Interviewer: What is the target?

Designer: It is ribose-5-phosphate isomerase from Clostridium kluyveri, possibly just one domain of it. The binder is a nanobody.

Interviewer: The target sequence is: MKRYFTDKEKVYCKIIDILCEYKGLHKQDLLQILKDRSCKHLYFLLIKKYKCCDLELIQKDFPLLNKNNIKNNIKKAEEKLLLNKHIREMYFEAEEILNKAK

The starting nanobody is: QVQLVESGGGLVQAGGSLRLSCAASERLDNIYVMGWFRQAPGKEREFVAAISLSNGSTDYADSVKGRFTISRDNNKNTISLQMNSLKPEDTAVYYCAAIEDLSSFGPPGPLFHWGQGTQVTVSS

Computed backbone of the complex, before any changes:
């Protein structure tokens, strides 16, 4: 059986890799991304920015998230983007990494 | 679509003051946060200040804290940046930025809306 990744899936995987590297998480501990508030905000900002906001893709890793959860978390993260120095710095650093990976 | 128009830039001597303004388009119902970034020649764009349009909370870059004040107009879709005790290091193009609430599952859109910028030059 052959597998291939779409461009969306490739970007999503890179987002996960960045988050795991930031927090020293192993990929088997992906649920910890949503437990750390900063990592959670960054996750939602990046999936929005890079158009990875696909319910099937997200639920593969986080099966308890629904459309309303995702929308609410993105709104919260966007507010923090300019009002929280740590979130702002993490976002722009991650954006630079992802833009170079093209 | 949000459109941002900056004004108030210019040339000023060190120690002087300037007041920048940013007006957003007629429809701001879904804008949560506005702020200012700046970019000096040969440098990356850096954060200056931001304000929540919902509750008035603010944040400032350490380099401008105590010298710059961001504020909003209660009855208008504008924010202002009062810049006091200006230094040559403050010389840059200043950009207004806004974050609009966009549907997560609708058409793609940018996180940030940016103005075209206004030049601030602080001479020695």
């Amino acid at each position: 059986m052959k597998r291939y990744f779409t461009d969306k899936e490739k970007v999503y995987c890179k987002i996960i890799d960045i988050l795991c590297e930031y927090k020293g998480l192993h990929k088997q501990d992906l649920l910890q991304i949503l437990k750390d508030r900063s990592c959670k905000h960054l996750y939602f900002l990046l999936i929005k920015k890079y158009k990875c906001c696909d319910l099937e893709l997200i639920q593969k890793d986080f099966p308890l998230l629904n459309k309303n959860n995702i929308k609410n978390n993105i709104k919260k993260a966007e507010e923090k983007l300019l009002l929280n120095k740590h979130i702002r710095e993490m976002y722009f650093e991650a954006e630079e990494i992802l833009n170079k990976a093209k | 679509q949000v459109q941002l128009v900056e004004s108030g830039g210019g040339l000023v001597q060190a120690g002087g003051s300037l007041r920048l303004s940013c007006a957003a388009s007629e429809r701001l119902d879904n804008i949560y946060v506005m702020g200012w970034f700046r970019q000096a020649p040969g440098k990356e764009r850096e954060f200056v200040a931001a304000i929540s349009l919902s509750n008035g909370s603010t944040d400032y870059a350490d380099s401008v804290k105590g010298r710059f004040t961001i504020s909003r107009d209660n009855n208008k879709n504008t924010i202002s940046l009062q810049m006091n005790s200006l230094k040559p290091e403050d010389t840059a193009v200043y950009y207004c930025a806004a974050i609009e609430d966009l549907s997560s599952f609708g058409p793609p859109g940018p996180l940030f809306h940016w103005g075209q910028g206004t030049q601030v030059t602080v001479s020695s």

Where do they meet?

Designer: On a mostly helical surface, where the target's Leu81, Leu82, Leu83, Tyr91 and Phe92 lie among charged residues such as Glu78, Lys85 and Arg88. Numbering is sequential along each chain, not by an antibody scheme. Every structure and binding effect here is predicted, not measured.

Interviewer: What happens on changing leucine 111 to proline?

Designer: This CDR3 leucine rests against the target's Lys49, Glu78, Leu81 and Tyr91. The mutant is inferior by the score and has no reliable pose. Proline probably lacks the reach and constrains the loop.

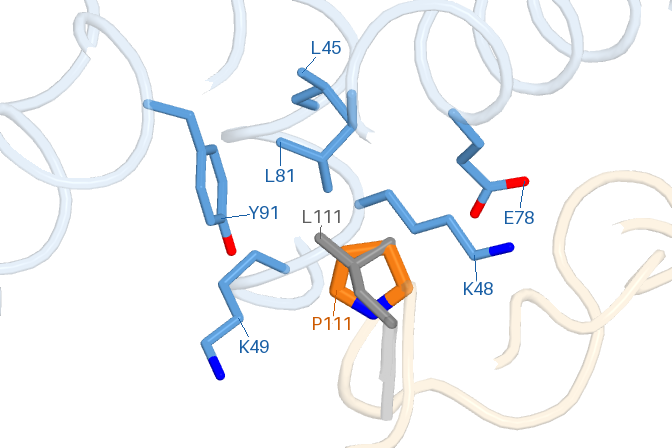
Leucine 111 to proline near target Leu81 and Tyr91, with the old side chain gray, the new orange and the target blue. Dashes in these pictures mark polar contacts in a single prediction; the text counts only contacts that most of the models share.

Interviewer: And aspartate 59 to threonine?

Designer: Asp59, in CDR2, touches the target's Leu83 and forms a salt bridge with Arg88. By the score, threonine is far inferior. The binder cannot be placed confidently, likely because a neutral side chain loses that charge pairing.

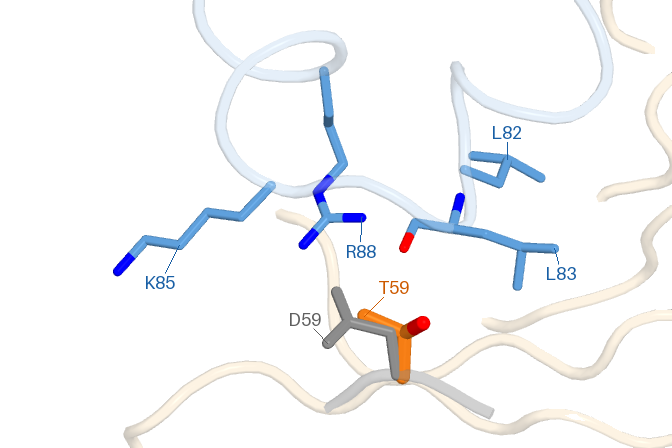
Aspartate 59 to threonine, overlaid on the earlier pose, near target Leu83 and Arg88.

Interviewer: What about aspartate 101 to leucine?

Designer: Asp101, in CDR3, sits near the target's Glu78, another negative charge. The mutant is superior by the score and becomes the best design so far. Leucine only grazes Lys75 and Glu78, so the gain probably comes from removing repulsion.

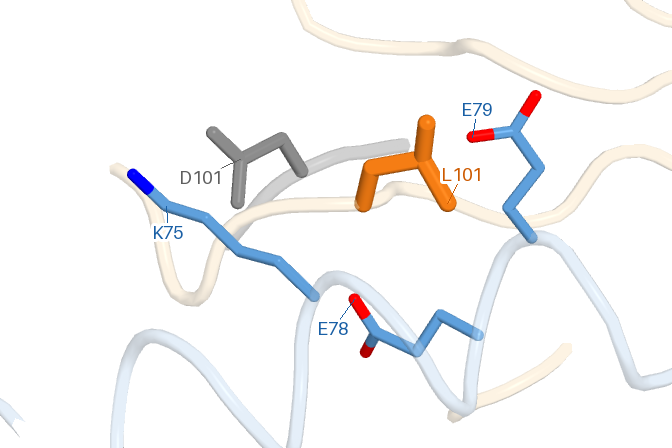
Aspartate 101 to leucine near target Lys75, Glu78 and Glu79.

Interviewer: Suppose we combine isoleucine 99 to phenylalanine, leucine 101 to histidine, glycine 109 to leucine and phenylalanine 112 to leucine?

Designer: Ile99 and Phe112 both cover the target's Leu81 and Leu82, while Leu101 brushes Lys75 and Glu78, and Gly109 brushes Lys48. The combination is far inferior by the score, with no dependable pose. A ring at 99 may crowd the interface, but no one mutation can be blamed.

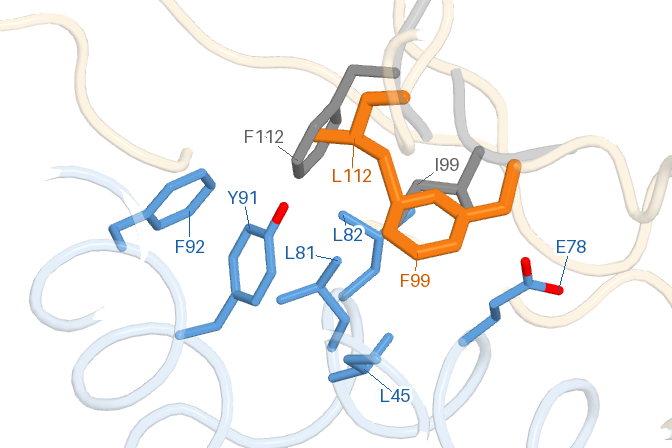
Isoleucine 99 to phenylalanine and phenylalanine 112 to leucine near target Leu81, Leu82 and Phe92.

Interviewer: How does proline 108 to threonine fare?

Designer: Pro108 lies against the target's Lys51. Threonine is superior by the score and is carried forward. It touches Lys51 only lightly, so contacts don't explain the gain; the loop may benefit from a freer backbone.

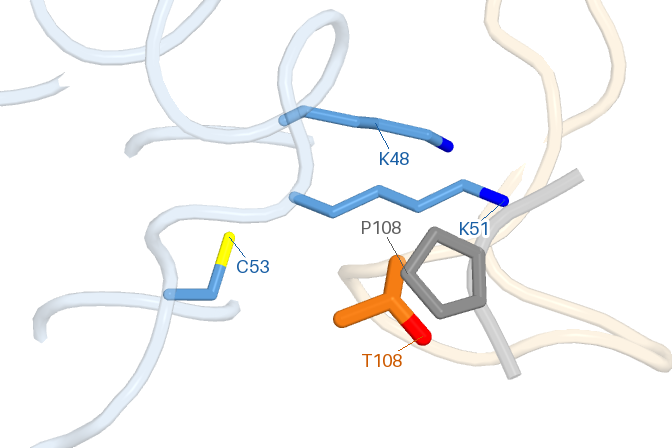
Proline 108 to threonine near target Lys48, Lys51 and Cys53.

Interviewer: What of tyrosine 32 to tryptophan, aspartate 59 to tyrosine, isoleucine 99 to alanine and leucine 101 to lysine together?

Designer: Tyr32, in CDR1, meets the target's Glu78 and Glu79. Asp59 pairs with Arg88, Ile99 covers Leu81 and Leu82, and Leu101 contacts Lys75. This mutant is much inferior by the score, and its placement is uncertain. Losing the salt bridge and shrinking Ile99 are both plausible causes.

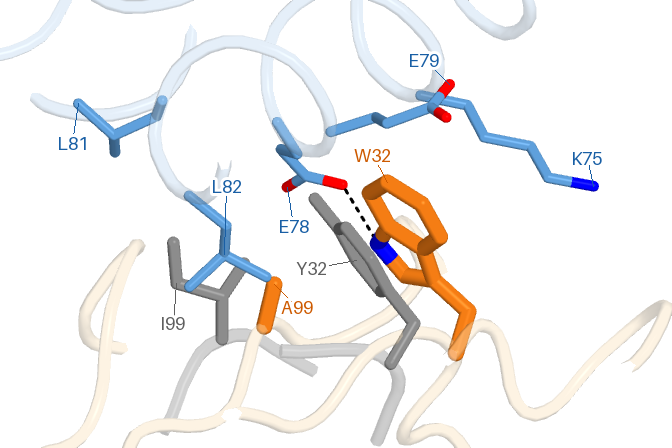
Tyrosine 32 to tryptophan and isoleucine 99 to alanine near target Glu78, Glu79 and Leu82.

Interviewer: And leucine 101 to methionine?

Designer: Leu101 leans on the target's Lys75. The score is essentially unchanged, so leucine stays. Methionine makes no lasting contact, which suggests that shedding the negative charge matters more here than close packing.

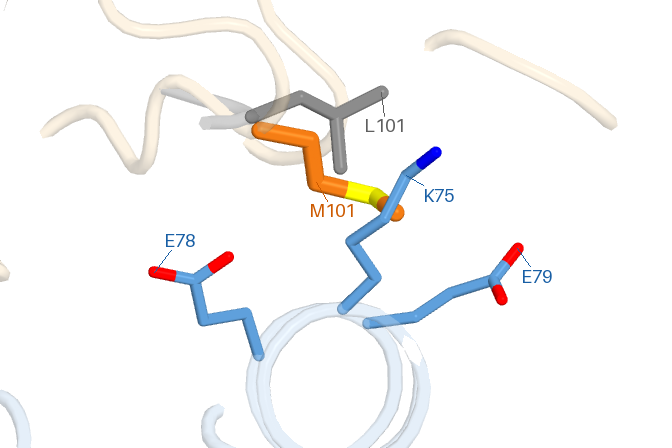
Leucine 101 to methionine near target Lys75, Glu78 and Glu79.

Interviewer: What does leucine 111 to methionine do?

Designer: Leu111 now sits among the target's Leu45, Glu78, Leu81 and Tyr91. The mutant is level by the score and is not kept. Methionine retains those neighbors and adds Lys48 and Lys49, so a flexible hydrophobic chain seems to fit, without extra benefit.

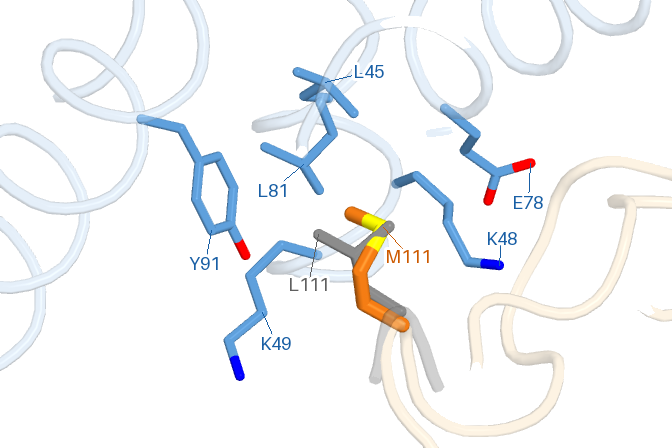
Leucine 111 to methionine near target Leu45, Lys48, Leu81 and Tyr91.

Interviewer: How about alanine 50 to tyrosine?

Designer: Ala50, in CDR2, sits against the target's Leu82. Tyrosine is inferior by the score, and by a wide margin. No trustworthy pose emerges, presumably because a ring cannot fit where a methyl group already reaches the target.

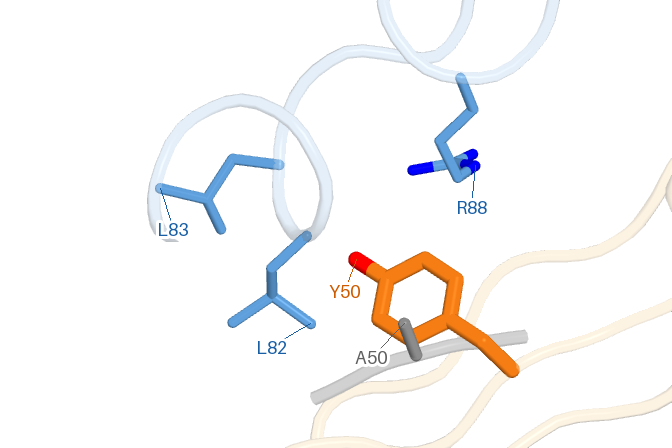
Alanine 50 to tyrosine near target Leu82, Leu83 and Arg88.

Interviewer: What about serine 52 to aspartate, serine 57 to tryptophan, isoleucine 99 to glutamine and proline 107 to glutamine?

Designer: Both serines skim the target's Leu83, Pro107 skims Cys53, and Ile99 contacts Glu78, Leu81 and Leu82. By the score the set is far inferior, and the pose is unresolved. Polar glutamine may suit the target's leucines poorly, though its effect isn't isolated.

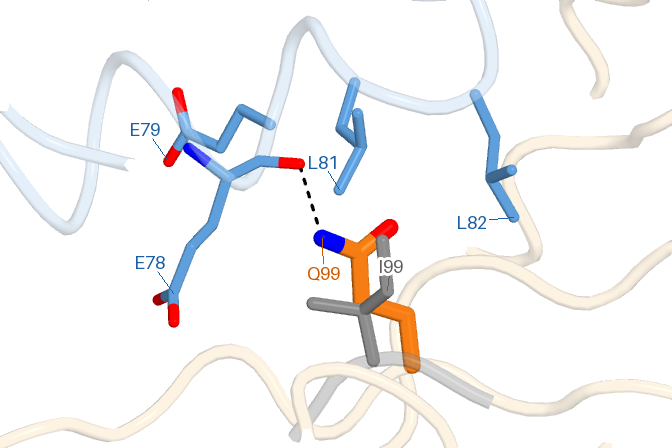
Isoleucine 99 to glutamine near target Glu78, Leu81 and Leu82.

Interviewer: And phenylalanine 105 to tyrosine?

Designer: In the best design so far, Phe105 has no persistent target contact. The mutant is superior by the score, so it takes over. Tyrosine has no stable contact either, though the binder's Leu111 gains the target's Lys48. The contacts offer no clear explanation.

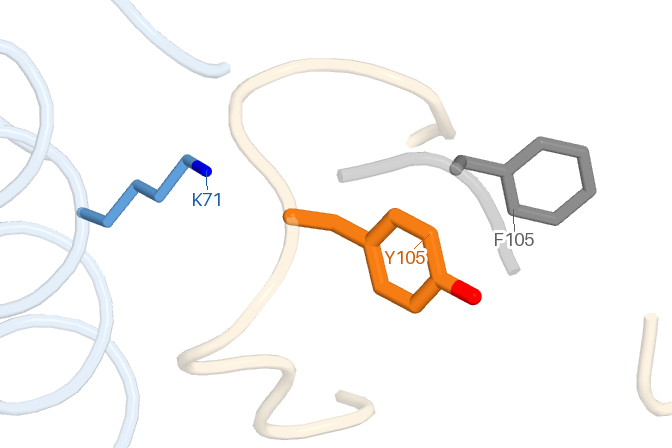
Phenylalanine 105 to tyrosine near target Lys71, with the old binder overlaid on the new pose.

Interviewer: What comes of proline 107 to aspartate?

Designer: Pro107 rests on the target's Cys53. The score hardly moves, and proline remains. Aspartate loses that contact while the binder's Leu102 gains a backbone hydrogen bond to the target's Glu78, so losses and gains may cancel.

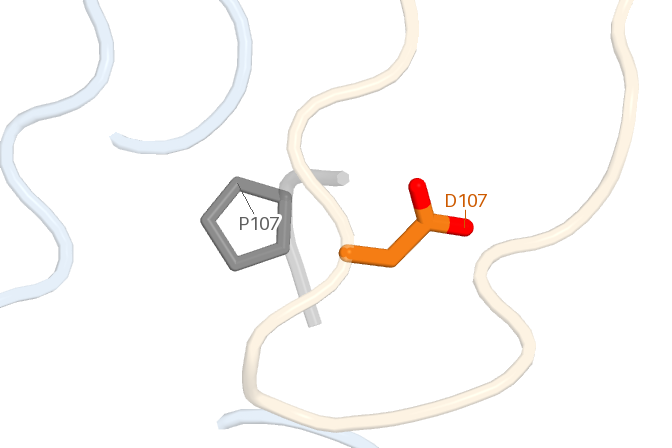
Proline 107 to aspartate, with the old binder overlaid on the new pose and no target residue close enough to draw.

Interviewer: What does leucine 111 to proline do in this background?

Designer: Here Leu111 contacts the target's Leu45, Lys48, Glu78, Leu81 and Tyr91. Proline is far inferior by the score. Again there is no credible pose, consistent with this pocket needing a longer side chain.

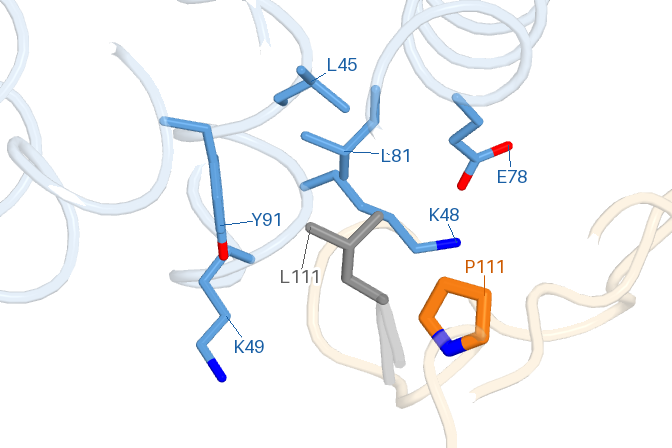
Leucine 111 to proline, overlaid on the earlier pose, near target Leu45, Leu81 and Tyr91.

Interviewer: And threonine 58 to valine?

Designer: Thr58, in CDR2, just reaches the target's Leu83. The two designs are about equal by the score, so threonine stays. Valine makes the same faint contact, suggesting the hydroxyl contributes little.

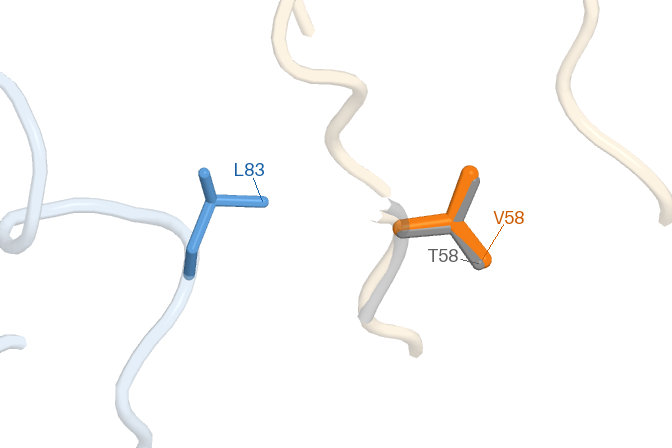
Threonine 58 to valine near target Leu83.

Interviewer: What happens with tyrosine 32 to asparagine, glutamate 100 to lysine, leucine 102 to methionine and phenylalanine 112 to leucine?

Designer: Tyr32 has no regular contact by now. Glu100 and Leu102 graze the target's Glu78, and Phe112 covers Leu81, Leu82, Tyr91 and Phe92. The mutant is superior by the score and becomes the best design so far.

Met102 lies against the target's Lys71 and Ile74, and its backbone hydrogen-bonds to Glu78. Leu112 keeps all the old partners except Tyr91, Asn32 brushes Glu79, and Lys100 puts a positive charge near Glu78. The binder's Tyr105 now hydrogen-bonds to the target backbone at Cys53 and Leu55. CDR3 seems better seated, but the credit belongs to the group.

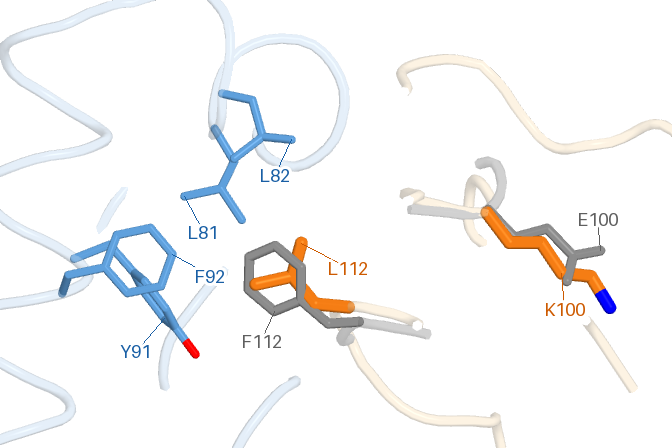
Phenylalanine 112 to leucine and glutamate 100 to lysine, with target Leu81, Leu82, Tyr91 and Phe92.

Interviewer: How does threonine 108 to aspartate compare?

Designer: Thr108 now makes a backbone hydrogen bond to the target's Lys51. Aspartate is inferior by the score. It forms a salt bridge with Lys48 instead, which apparently does not repay the lost bond.

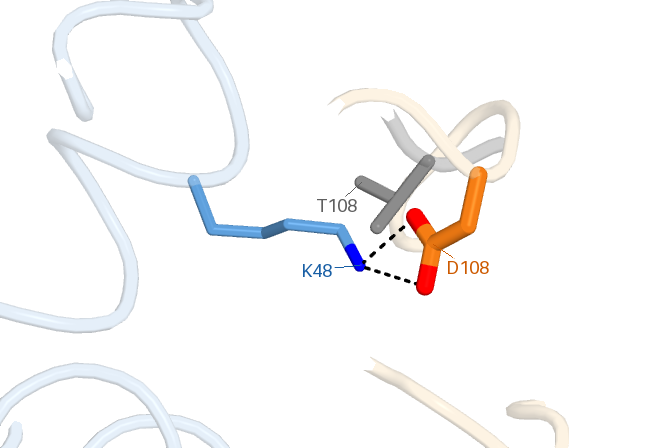
Threonine 108 to aspartate near target Lys48.

Interviewer: And methionine 102 to proline?

Designer: Met102 touches the target's Lys71 and Ile74, with its backbone bonded to Glu78. By the score, this mutant is greatly inferior. Proline meets Lys71 and Lys75 but loses Ile74, and it has no amide hydrogen to offer Glu78. The binder's Tyr105 also loses its bond to Cys53, so the loop probably shifts, and new hydrogen bonds elsewhere don't compensate.

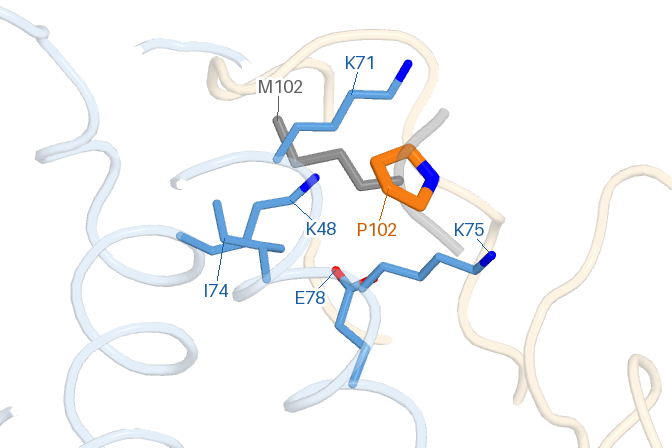
Methionine 102 to proline near target Lys71, Ile74, Lys75 and Glu78.

Interviewer: What about leucine 111 to phenylalanine?

Designer: Leu111 is surrounded by the target's Leu45, Lys48, Lys49, Glu78, Leu81 and Tyr91. Phenylalanine is far inferior by the score and leaves the pose in doubt. A pocket that accepts leucine and methionine may be too tight for a rigid ring.

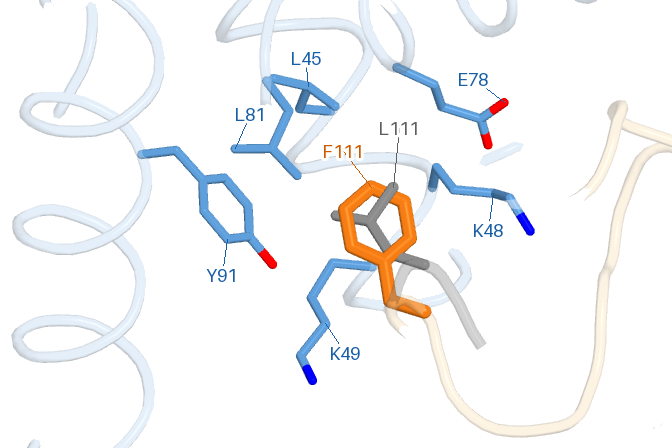
Leucine 111 to phenylalanine near target Leu45, Leu81 and Tyr91.

Interviewer: Which design is best overall?

Designer: The one carrying Asn32, Lys100, Leu101, Met102, Tyr105, Thr108 and Leu112. It is far superior to the start by the score, with a confidently predicted interface.

Its sequence is: QVQLVESGGGLVQAGGSLRLSCAASERLDNINVMGWFRQAPGKEREFVAAISLSNGSTDYADSVKGRFTISRDNNKNTISLQMNSLKPEDTAVYYCAAIKLMSSYGPTGPLLHWGQGTQVTVSS

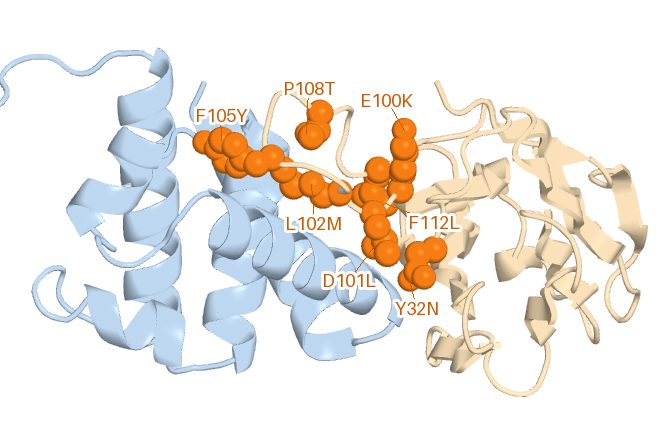
The final complex, with the target pale blue, the binder pale orange and the changed side chains as orange spheres.

Interviewer: So what does this target want from a binder?

Designer: The predictions favor hydrophobic cover over the target's Leu81, Leu82, Leu83 and Phe92, supplied by the binder's Val33, Phe37, Ala50, Ile99 and Leu112. They favor a small residue at 50 and leucine or methionine at 111. Ile99 looks worth keeping, though it is only ever changed alongside other residues.

Around that core, they favor Asp59 paired with the target's Arg88, and an uncharged residue at 101 beside Glu78. The best model also pairs the binder's Asp62 with Lys85 and holds CDR3 through hydrogen bonds from Met102, Tyr105 and Thr108. The predictions argue against proline at 102 or 111, an aromatic ring at 50 or 111, aspartate at 101 or 108, and giving up the charge at 59.